# Mutating a helical minibinder against AdhR

AdhR is a bacterial transcriptional regulator of the helix-turn-helix type.

Target sequence: MSNAPVRRLTVSEAAERSGLTIDTLRYYERIGLIDPVPRSASGQRLYGEPELERLELVNRLRGTGMSIQEMLDYAELVRSGPETMERRRAMLAEHRMRLCAEMDRLASTVGYLDRKIGVYDAHLGGAAASADPAAPPSAPPGRGAGEA

The site combines helical surfaces with a loop, offering both hydrophobic and charged side chains. Our 64-residue minibinder meets it with two helices.

Starting binder: MTLPEAKREAHRVTQRVVRLTKRAESAGELKSPEFIRKNEKLADEWERAYDAVFEAERRLAAAS

Backbone model:
């Protein structure tokens, strides 16, 4: 059985579930990234499914570098109604493209590191007397010349 | 204060929070002590404004 998604969460429970601080949740509400959270008869904020779904979107987009200005533009389009759906889609698609480009760059760096680590592995595994690959050129073995 | 008046005031304070935040982001000042201080002051105003909305809504519900 999955989590009980229909119950309403206090601000502390929403913070724990989202991995955000209470201050961040209140900040997001205050600046308009999420709508004012419904309150119980005693005044306690209660996060239902719509609030938690919006919070996950906000958390993911902010955590991957979408600016506050872009997030607020998106939120305003949502509030403006269904006629803005294509514009909202376009903003998310553009962010997705930026994320894909970043993923490619990171993968390229991992590949570079694999090659660098492989040079050290060859030194440690079979040529313990070989010169340090990072050493100055005055004593490089031929292996060092091929890694860049 | 009536419910519509409370809602208008809450909206006005929200707009001030948004404008402050947008200016600070575009200037690279979201972590500056001056922004933090101004934001905390507006946070207090915002909470009071939305408390007023909640109280006005509660009064109307109790009258029905």
């Amino acid at each position: 059985m999955s989590n009980a998604p229909v119950r309403r969460l206090t601000v502390s429970e929403a913070a724990e579930r989202s991995g955000l601080t209470i201050d961040t949740l209140r900040y997001y509400e205050r600046i308009g990234l999420i709508d004012p959270v419904p309150r119980s008869a005693s005044g306690q904020r209660l996060y239902g499914e719509p609030e938690l779904e919006r919070l996950e979107l906000v958390n993911r987009l902010r955590g991957t570098g979408m600016s506050i200005q872009e997030m607020l533009d998106y939120a305003e389009l949502v509030r403006s109604g269904p006629e803005t759906m294509e514009r909202r889609r376009a903003m998310l698609a553009e962010h997705r493209m930026r994320l894909c480009a970043e993923m490619d760059r990171l993968a390229s760096t991992v590949g570079y590191l694999d090659r660098k680590i492989g040079v050290y592995d060859a030194h440690l595994g079979g040529a313990a007397a070989s010169a340090d690959p990072a050493a100055p050129p005055s004593a490089p073995p031929g292996r060092g010349a091929g890694e860049a | 204060m009536t419910l519509p008046e409370a809602k208008r005031e809450a909206h006005r304070v929200t707009q001030r929070v948004v404008r402050l935040t947008k200016r600070a982001e575009s200037a690279g000042e979201l972590k500056s002590p001056e922004f933090i201080r101004k934001n905390e002051k507006l946070a207090d105003e915002w909470e009071r404004a939305y408390d007023a909305v909640f109280e006005a809504e509660r009064r109307l519900a109790a009258a029905s």

Every structure and outcome here is a model's prediction, and none is a measurement. Each candidate carries mutations in the binder and is compared with the baseline, the best design so far.

## p.Val18Leu, p.Lys22Ile and p.Glu47Ala

Q: In the binder's first helix, Val18 touches target Ile31, and Lys22 touches target Gln69 and Leu72. In its second, Glu47 forms a salt bridge with target Arg45. Would p.Val18Leu, p.Lys22Ile and p.Glu47Ala give us a better predicted binder?

A: No, a far worse one, which cannot be placed confidently on the target. Losing the salt bridge may matter, but the three mutations cannot be judged separately.

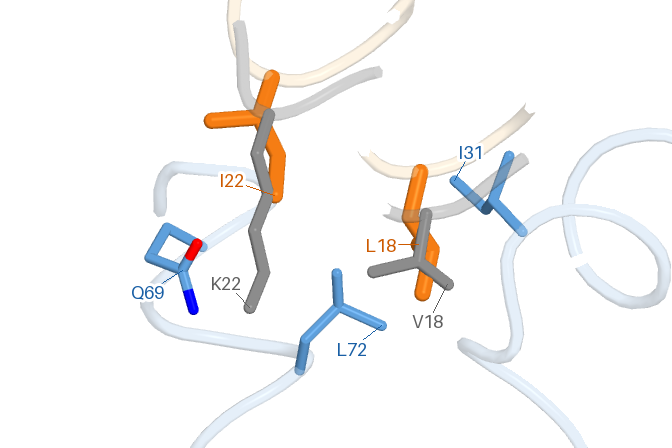
p.Val18Leu and p.Lys22Ile near target Ile31, Gln69 and Leu72, with old side chains gray, new ones orange and target residues blue. The close-ups each come from a single predicted structure, whose polar contacts are dashed; the text counts only contacts that most of the models share.

## p.Thr21Val

Q: Binder Thr21, in the first helix, rests against target Ile68. Does p.Thr21Val damage predicted binding?

A: It doesn't; predicted binding improves. Valine keeps Ile68 and also reaches target Tyr27. It has threonine's branched shape with a methyl replacing the hydroxyl, which probably suits these hydrophobic neighbours. This becomes the baseline.

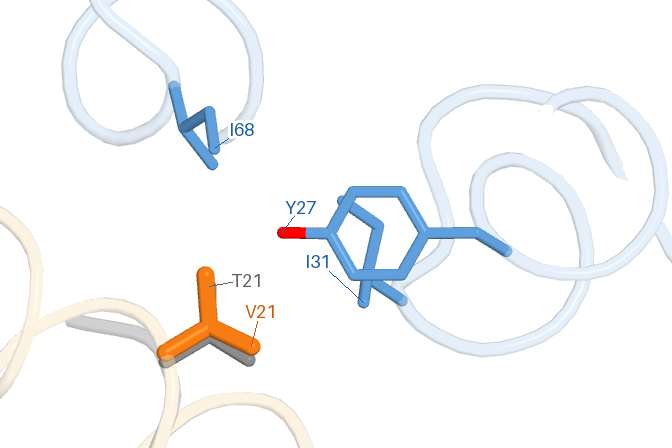
p.Thr21Val near target Tyr27, Ile31 and Ile68.

## p.Glu40Asp

Q: Binder Glu40, in the second helix, has no lasting contact with the target. Does p.Glu40Asp raise predicted binding?

A: It doesn't; the prediction is about flat. Aspartate keeps the charge and likewise finds no partner, so the target probably senses little difference. We retain Glu40.

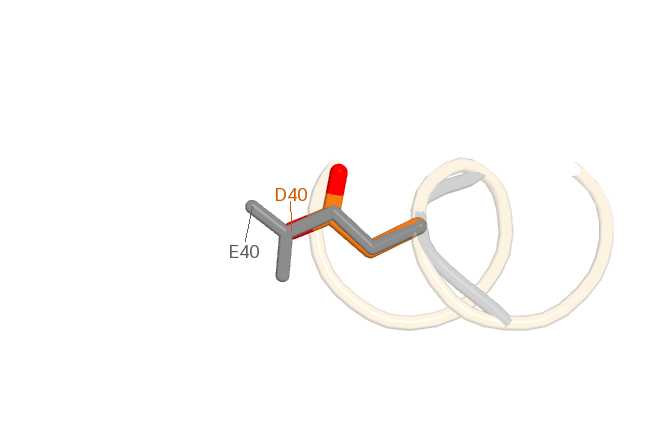
p.Glu40Asp, with no target residue close enough to draw.

## p.Glu25Phe

Q: Binder Glu25, in the first helix, lies against target Ser67 and Ile68 and hydrogen-bonds to the backbone of Ile68 and Gln69. What is the call on p.Phe at this position, that is, p.Glu25Phe: keep, cut or indifferent?

A: Cut; predicted binding worsens sharply, and no reliable pose emerges. A carboxylate can accept hydrogen bonds from the backbone amides exposed at the start of a helix. A phenyl ring cannot, which likely explains the loss.

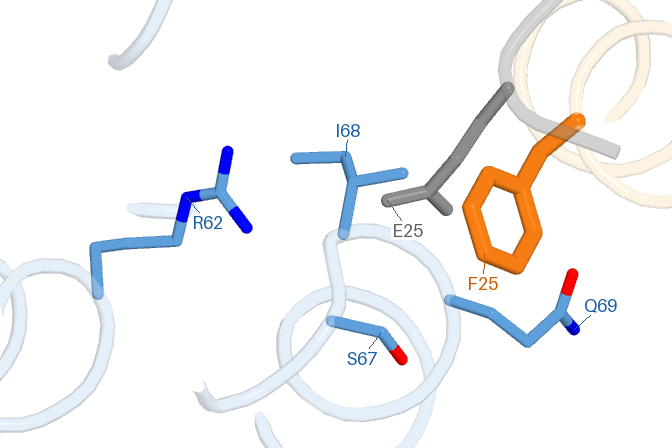
p.Glu25Phe near target Arg62, Ser67, Ile68 and Gln69.

## p.Glu25Asp

Q: Now p.Glu25Asp keeps the charge facing that same target backbone but shortens the side chain by one carbon. Does predicted binding rise?

A: No, it falls steeply. Aspartate keeps the bond to Gln69 but loses the one to Ile68, along with the packing on Ser67 and Ile68. A new salt bridge from binder Lys22 to target Asp73 does not compensate. Reach appears to matter as well as charge.

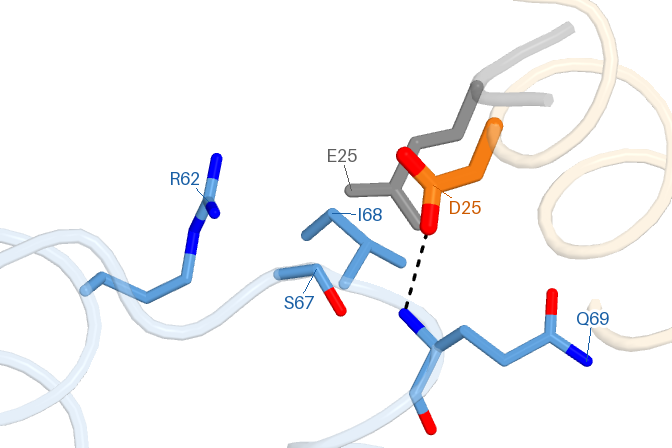
p.Glu25Asp near target Arg62, Ser67, Ile68 and Gln69.

## p.Trp46Lys

Q: Binder Trp46, in the second helix, lies against target Glu29 and Arg30. Would ordering p.Trp46Lys give us a better predicted binder?

A: No, a much worse one, with no dependable placement. Lysine could in principle pair with Glu29, but its lone amine and thin chain apparently fail to replace the ring's broad contact.

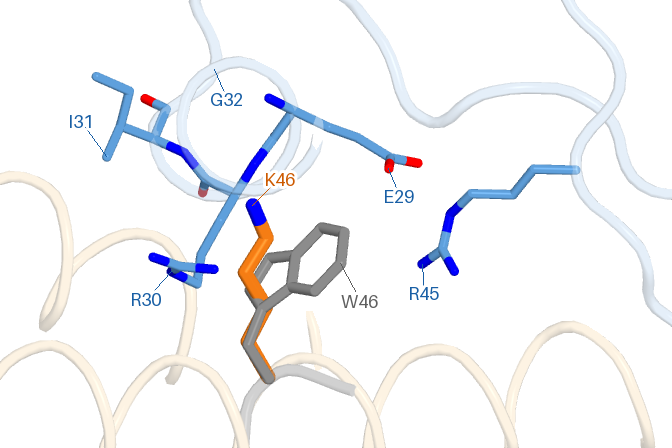
p.Trp46Lys laid onto the earlier design's pose, near target Glu29, Arg30, Ile31, Gly32 and Arg45.

## p.Val21Thr, p.Phe35Leu and p.Arg58Lys

Q: Binder Val21 contacts target Tyr27 and Ile68. In the second helix, Phe35 grazes target Tyr27 and Arg58 hydrogen-bonds to the backbone of target Ala41. Do p.Val21Thr, p.Phe35Leu and p.Arg58Lys damage predicted binding?

A: They do; it suffers badly, and the pose becomes uncertain. Threonine alone would only restore the starting design, so one or both of the other mutations probably contribute.

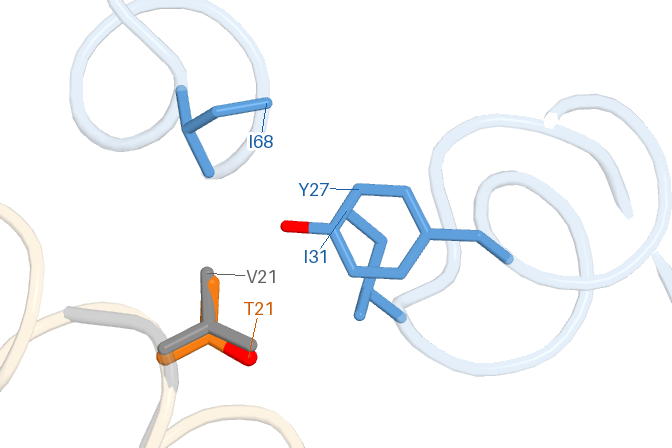
p.Val21Thr near target Tyr27, Ile31 and Ile68.

## p.Glu25His

Q: With p.Glu25His, a polar ring replaces the carboxylate bonded to the backbone of target Ile68 and Gln69. Does it raise predicted binding?

A: It doesn't; it lowers it greatly, leaving no trustworthy pose. Histidine can form hydrogen bonds, but probably lacks the geometry and negative charge this spot favors.

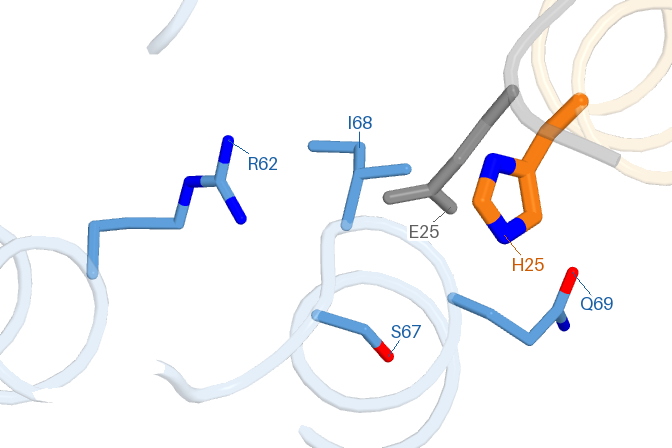
p.Glu25His near target Arg62, Ser67, Ile68 and Gln69.

## p.Tyr50Leu

Q: Binder Tyr50, in the second helix, rests on Pro36 in the target's loop. Is p.Tyr50Leu a keep, a cut or a matter of indifference?

A: Cut; predicted binding is far worse, and the binder finds no settled position. Aromatic rings stack well on proline, and leucine presumably cannot supply that flat face.

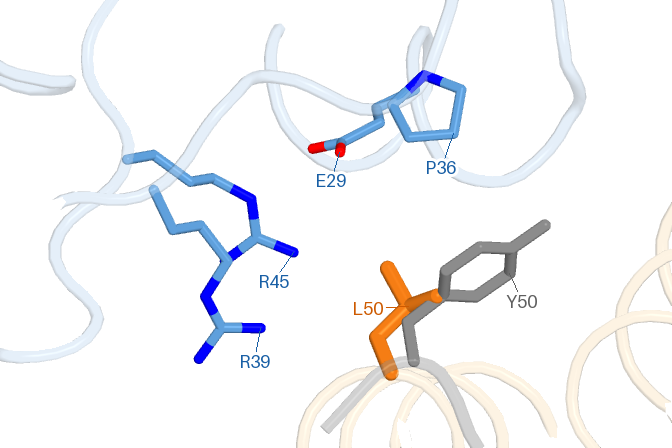
p.Tyr50Leu near target Glu29, Pro36, Arg39 and Arg45.

## p.Val17Ile, p.Val21Ala and p.Glu25Leu

Q: Along the binder's first helix, Val17 touches target Arg30 and Ile31, Val21 touches target Tyr27 and Ile68, and Glu25 holds the target backbone. Does predicted binding rise after p.Val17Ile, p.Val21Ala and p.Glu25Leu?

A: No, it drops heavily, with no convincing pose. Leucine's side chain cannot make glutamate's hydrogen bonds, a plausible cause, though the other mutations may share the blame.

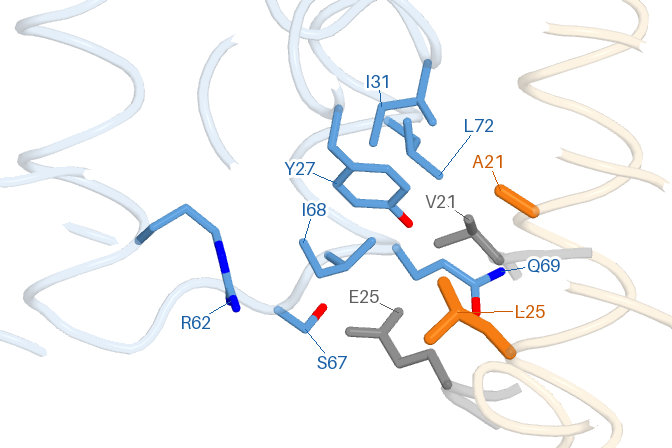
p.Glu25Leu and p.Val21Ala near target Tyr27, Ile31, Arg62, Ser67, Ile68, Gln69 and Leu72.

## p.Val17Trp, p.Ala43Gln and p.Phe54Trp

Q: Binder Val17 and second-helix Ala43 both touch target Arg30, while Phe54, further along that helix, meets target Arg39 and Gly43. Would p.Val17Trp, p.Ala43Gln and p.Phe54Trp give us a better predicted binder?

A: No, a far worse one that the model cannot dock confidently. Every replacement is larger, so crowding is plausible, but we cannot tell where.

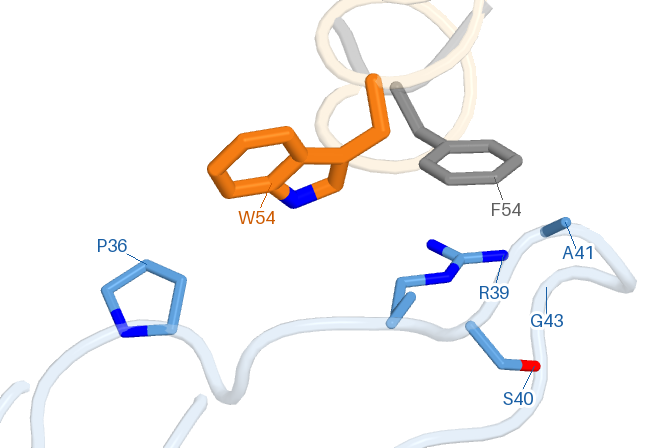
p.Phe54Trp laid onto the earlier design's pose, near target Pro36, Arg39, Ser40, Ala41 and Gly43.

## p.Arg58Phe

Q: Binder Arg58 hydrogen-bonds to the backbone of target Ala41. Does p.Arg58Phe damage predicted binding?

A: It does, severely, and the placement is no longer reliable. Phenylalanine's ring cannot donate that bond, which may help secure this end of the helix in the baseline's pose.

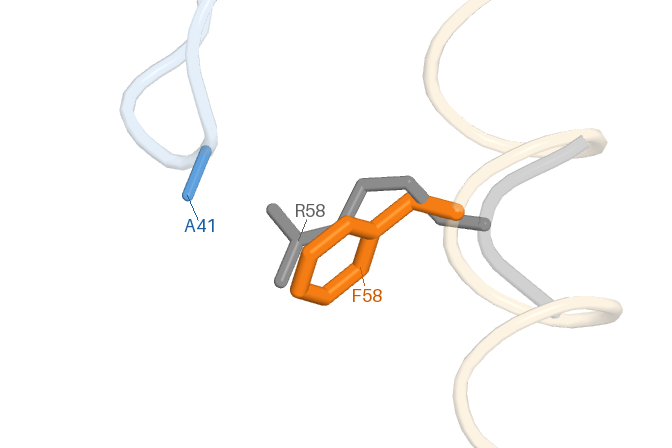
p.Arg58Phe near target Ala41.

## p.Glu25Gln, p.Leu30His and p.Phe54Tyr

Q: Binder Glu25 and Leu30, the latter in the loop between the helices, both contact target Ile68. Binder Phe54 meets target Arg39 and Gly43. Do p.Glu25Gln, p.Leu30His and p.Phe54Tyr raise predicted binding?

A: They don't; they lower it sharply, and no clear pose survives. Glutamine keeps glutamate's length without its charge, and the other two add polarity at packing contacts. Any of these could be responsible.

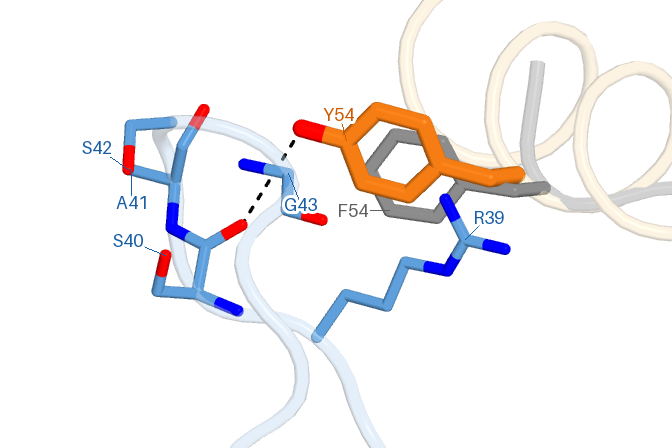
p.Phe54Tyr near target Arg39, Ser40, Ala41, Ser42 and Gly43.

## p.Lys22Ala, p.Tyr50Leu and p.Phe54Trp

Q: In the baseline, binder Lys22 leans on target Leu72, while Tyr50 and Phe54 lie along the target's loop. What is the call on p.Lys22Ala, p.Tyr50Leu and p.Phe54Trp?

A: Cut; predicted binding worsens greatly, without a credible pose. p.Tyr50Leu does that alone, so we learn only that its companions fail to rescue it.

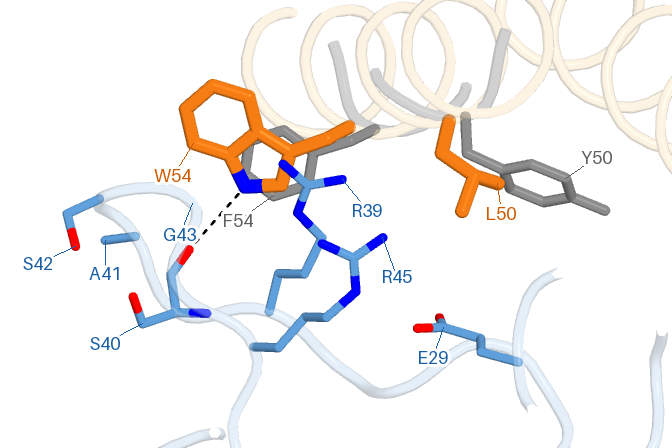
p.Phe54Trp and p.Tyr50Leu near target Glu29, Arg39, Ser40, Ala41, Ser42, Gly43 and Arg45.

## p.Glu25Gln, p.Asn39Gln and p.Trp46Glu

Q: Binder Glu25 holds the target backbone, second-helix Asn39 brushes target Tyr27 and Arg30, and Trp46 covers target Glu29 and Arg30. Does predicted binding rise after p.Glu25Gln, p.Asn39Gln and p.Trp46Glu?

A: No, it falls a long way, and the pose is unresolved. An acid beside target Glu29 may be repelled, and position 25 loses its charge, but neither effect is isolated.

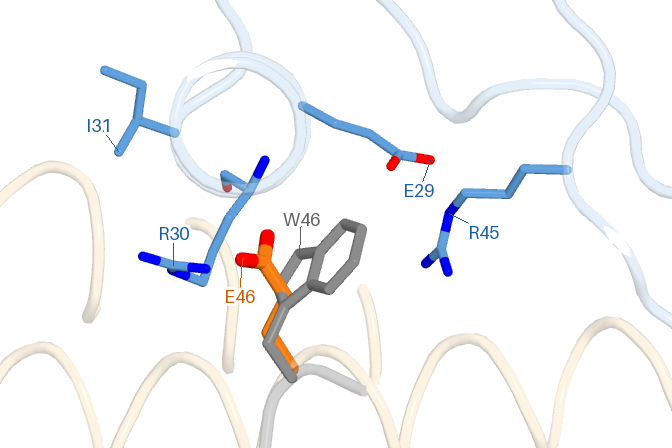
p.Trp46Glu laid onto the earlier design's pose, near target Glu29, Arg30, Ile31 and Arg45.

## p.Ser26Asp, p.Lys41Arg and p.Trp46Arg

Q: Binder Ser26, in the first helix, and Lys41, in the second, make no lasting target contact. Trp46 lies against target Glu29 and Arg30. Would p.Ser26Asp, p.Lys41Arg and p.Trp46Arg give us a better predicted binder?

A: Yes, a far better one, and all three enter the baseline. The pose shifts. Binder Arg46 hydrogen-bonds to the backbone of target Glu29 and Ile34, forms a salt bridge with Asp35 and rests on Pro36, although it also nears the like charge of Arg79. Binder Asp26 hydrogen-bonds to target Gln69, while Arg41 has no steady partner.

Elsewhere, binder Thr14, Gln15 and Val18 gain contacts with target Arg79, Glu76 and Leu72, respectively. Binder Val17, Val21 and Glu25 give up target Arg30, Ile68 and Ser67, in that order.

Arginine's flat guanidinium group can donate hydrogen bonds over a wider span than lysine's amine, which may explain their different fates at position 46. Still, the credit belongs to the three mutations together.

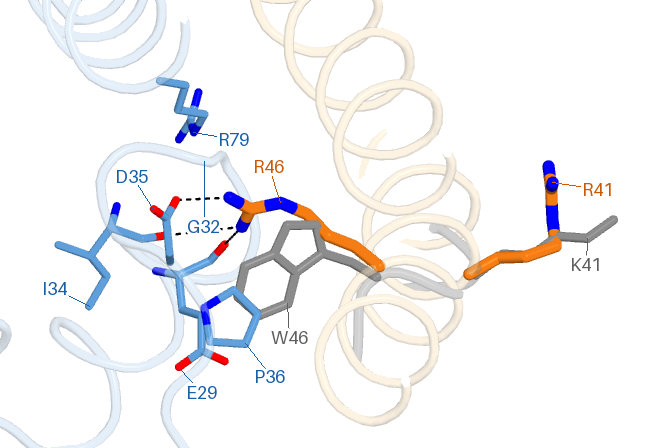
p.Trp46Arg and p.Lys41Arg, with the old binder laid onto the new pose, near target Glu29, Gly32, Ile34, Asp35, Pro36 and Arg79.

## p.Lys22His, p.Asp26Leu and p.Phe54Trp

Q: Binder Lys22 now touches target Gln69 and Leu72 and forms a salt bridge with Asp73. Binder Asp26 bonds to target Gln69, and Phe54 covers target Pro36, Val37 and Pro38. Do p.Lys22His, p.Asp26Leu and p.Phe54Trp damage predicted binding?

A: They do; it suffers. Histidine keeps the packing but trades the salt bridge for a hydrogen bond, and leucine only skims Gln69. Tryptophan keeps phenylalanine's partners, so the weakened polar contacts are the likelier cause.

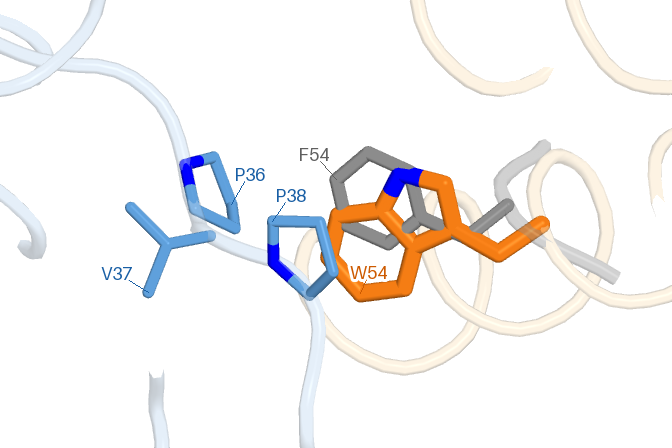
p.Phe54Trp near target Pro36, Val37 and Pro38.

## p.Val21Ala

Q: In the shifted pose, binder Val21 sits against target Ile31 and Leu72. Does p.Val21Ala raise predicted binding?

A: It doesn't; it lowers it. Alanine hardly reaches either residue, and binder Gln15 loses its bond to target Glu76. A lone methyl probably leaves this hydrophobic space underfilled.

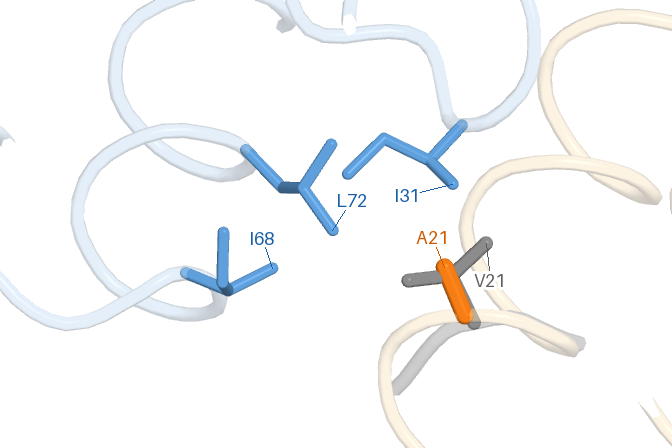
p.Val21Ala near target Ile31, Ile68 and Leu72.

## p.Asn39His

Q: Binder Asn39 now lies against target Arg30 and hydrogen-bonds to its backbone. Is p.Asn39His a keep, a cut or a matter of indifference?

A: Cut; predicted binding worsens sharply, and confidence in the pose is gone. The bulkier ring probably cannot make that bond in the space the amide occupies.

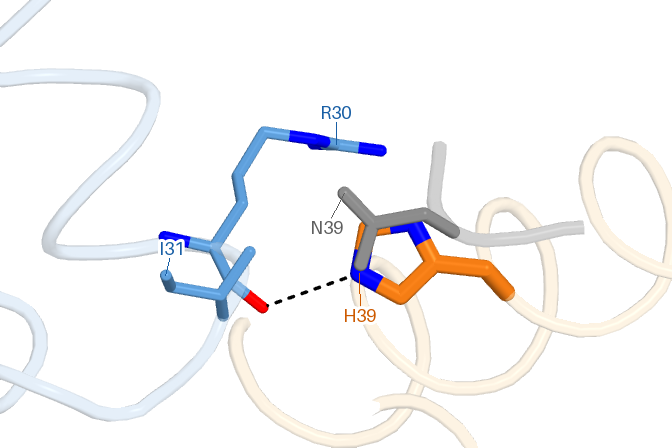
p.Asn39His near target Arg30 and Ile31.

## The resulting design

The best design carries p.Thr21Val, p.Ser26Asp, p.Lys41Arg and p.Trp46Arg. It is predicted to bind far better than the starting design, with a confidently modelled interface.

Final binder: MTLPEAKREAHRVTQRVVRLVKRAEDAGELKSPEFIRKNERLADERERAYDAVFEAERRLAAAS

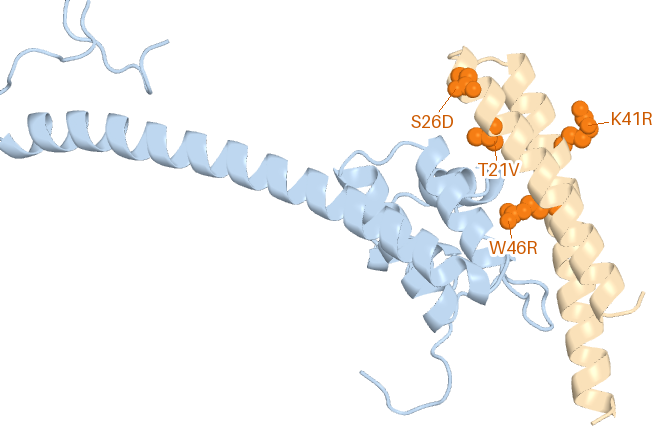
The final complex, with the target pale blue, the binder pale orange and side chains that differ from the start as orange spheres.

## What AdhR wants from a binder

On the binder's first helix, the predictions favor valine at position 21, which joins Val17 and Val18 in covering target Ile31 and Leu72. They strongly favor glutamate at 25, long enough to reach the backbone of target Ile68 and Gln69. Binder Lys22 and Asp26 add polar contacts with target Asp73 and Gln69, though neither is tested alone.

On the second helix, they favor a compact amide at 39 for the backbone of target Arg30, and an aromatic ring at 50 against target Pro36. Arginine at 46, in company with Asp26 and Arg41, engages the target backbone and Asp35. Binder Phe54 covers the adjoining loop, and Glu47 pairs with target Arg39 and Arg45.

The predictions disfavor shortening or replacing Glu25, and putting alanine at 21, histidine at 39 or leucine at 50. In the earlier pose they also reject lysine at 46 and phenylalanine at 58. Keeping a charge or a general chemical class is not enough where the target appears to need a particular reach and shape.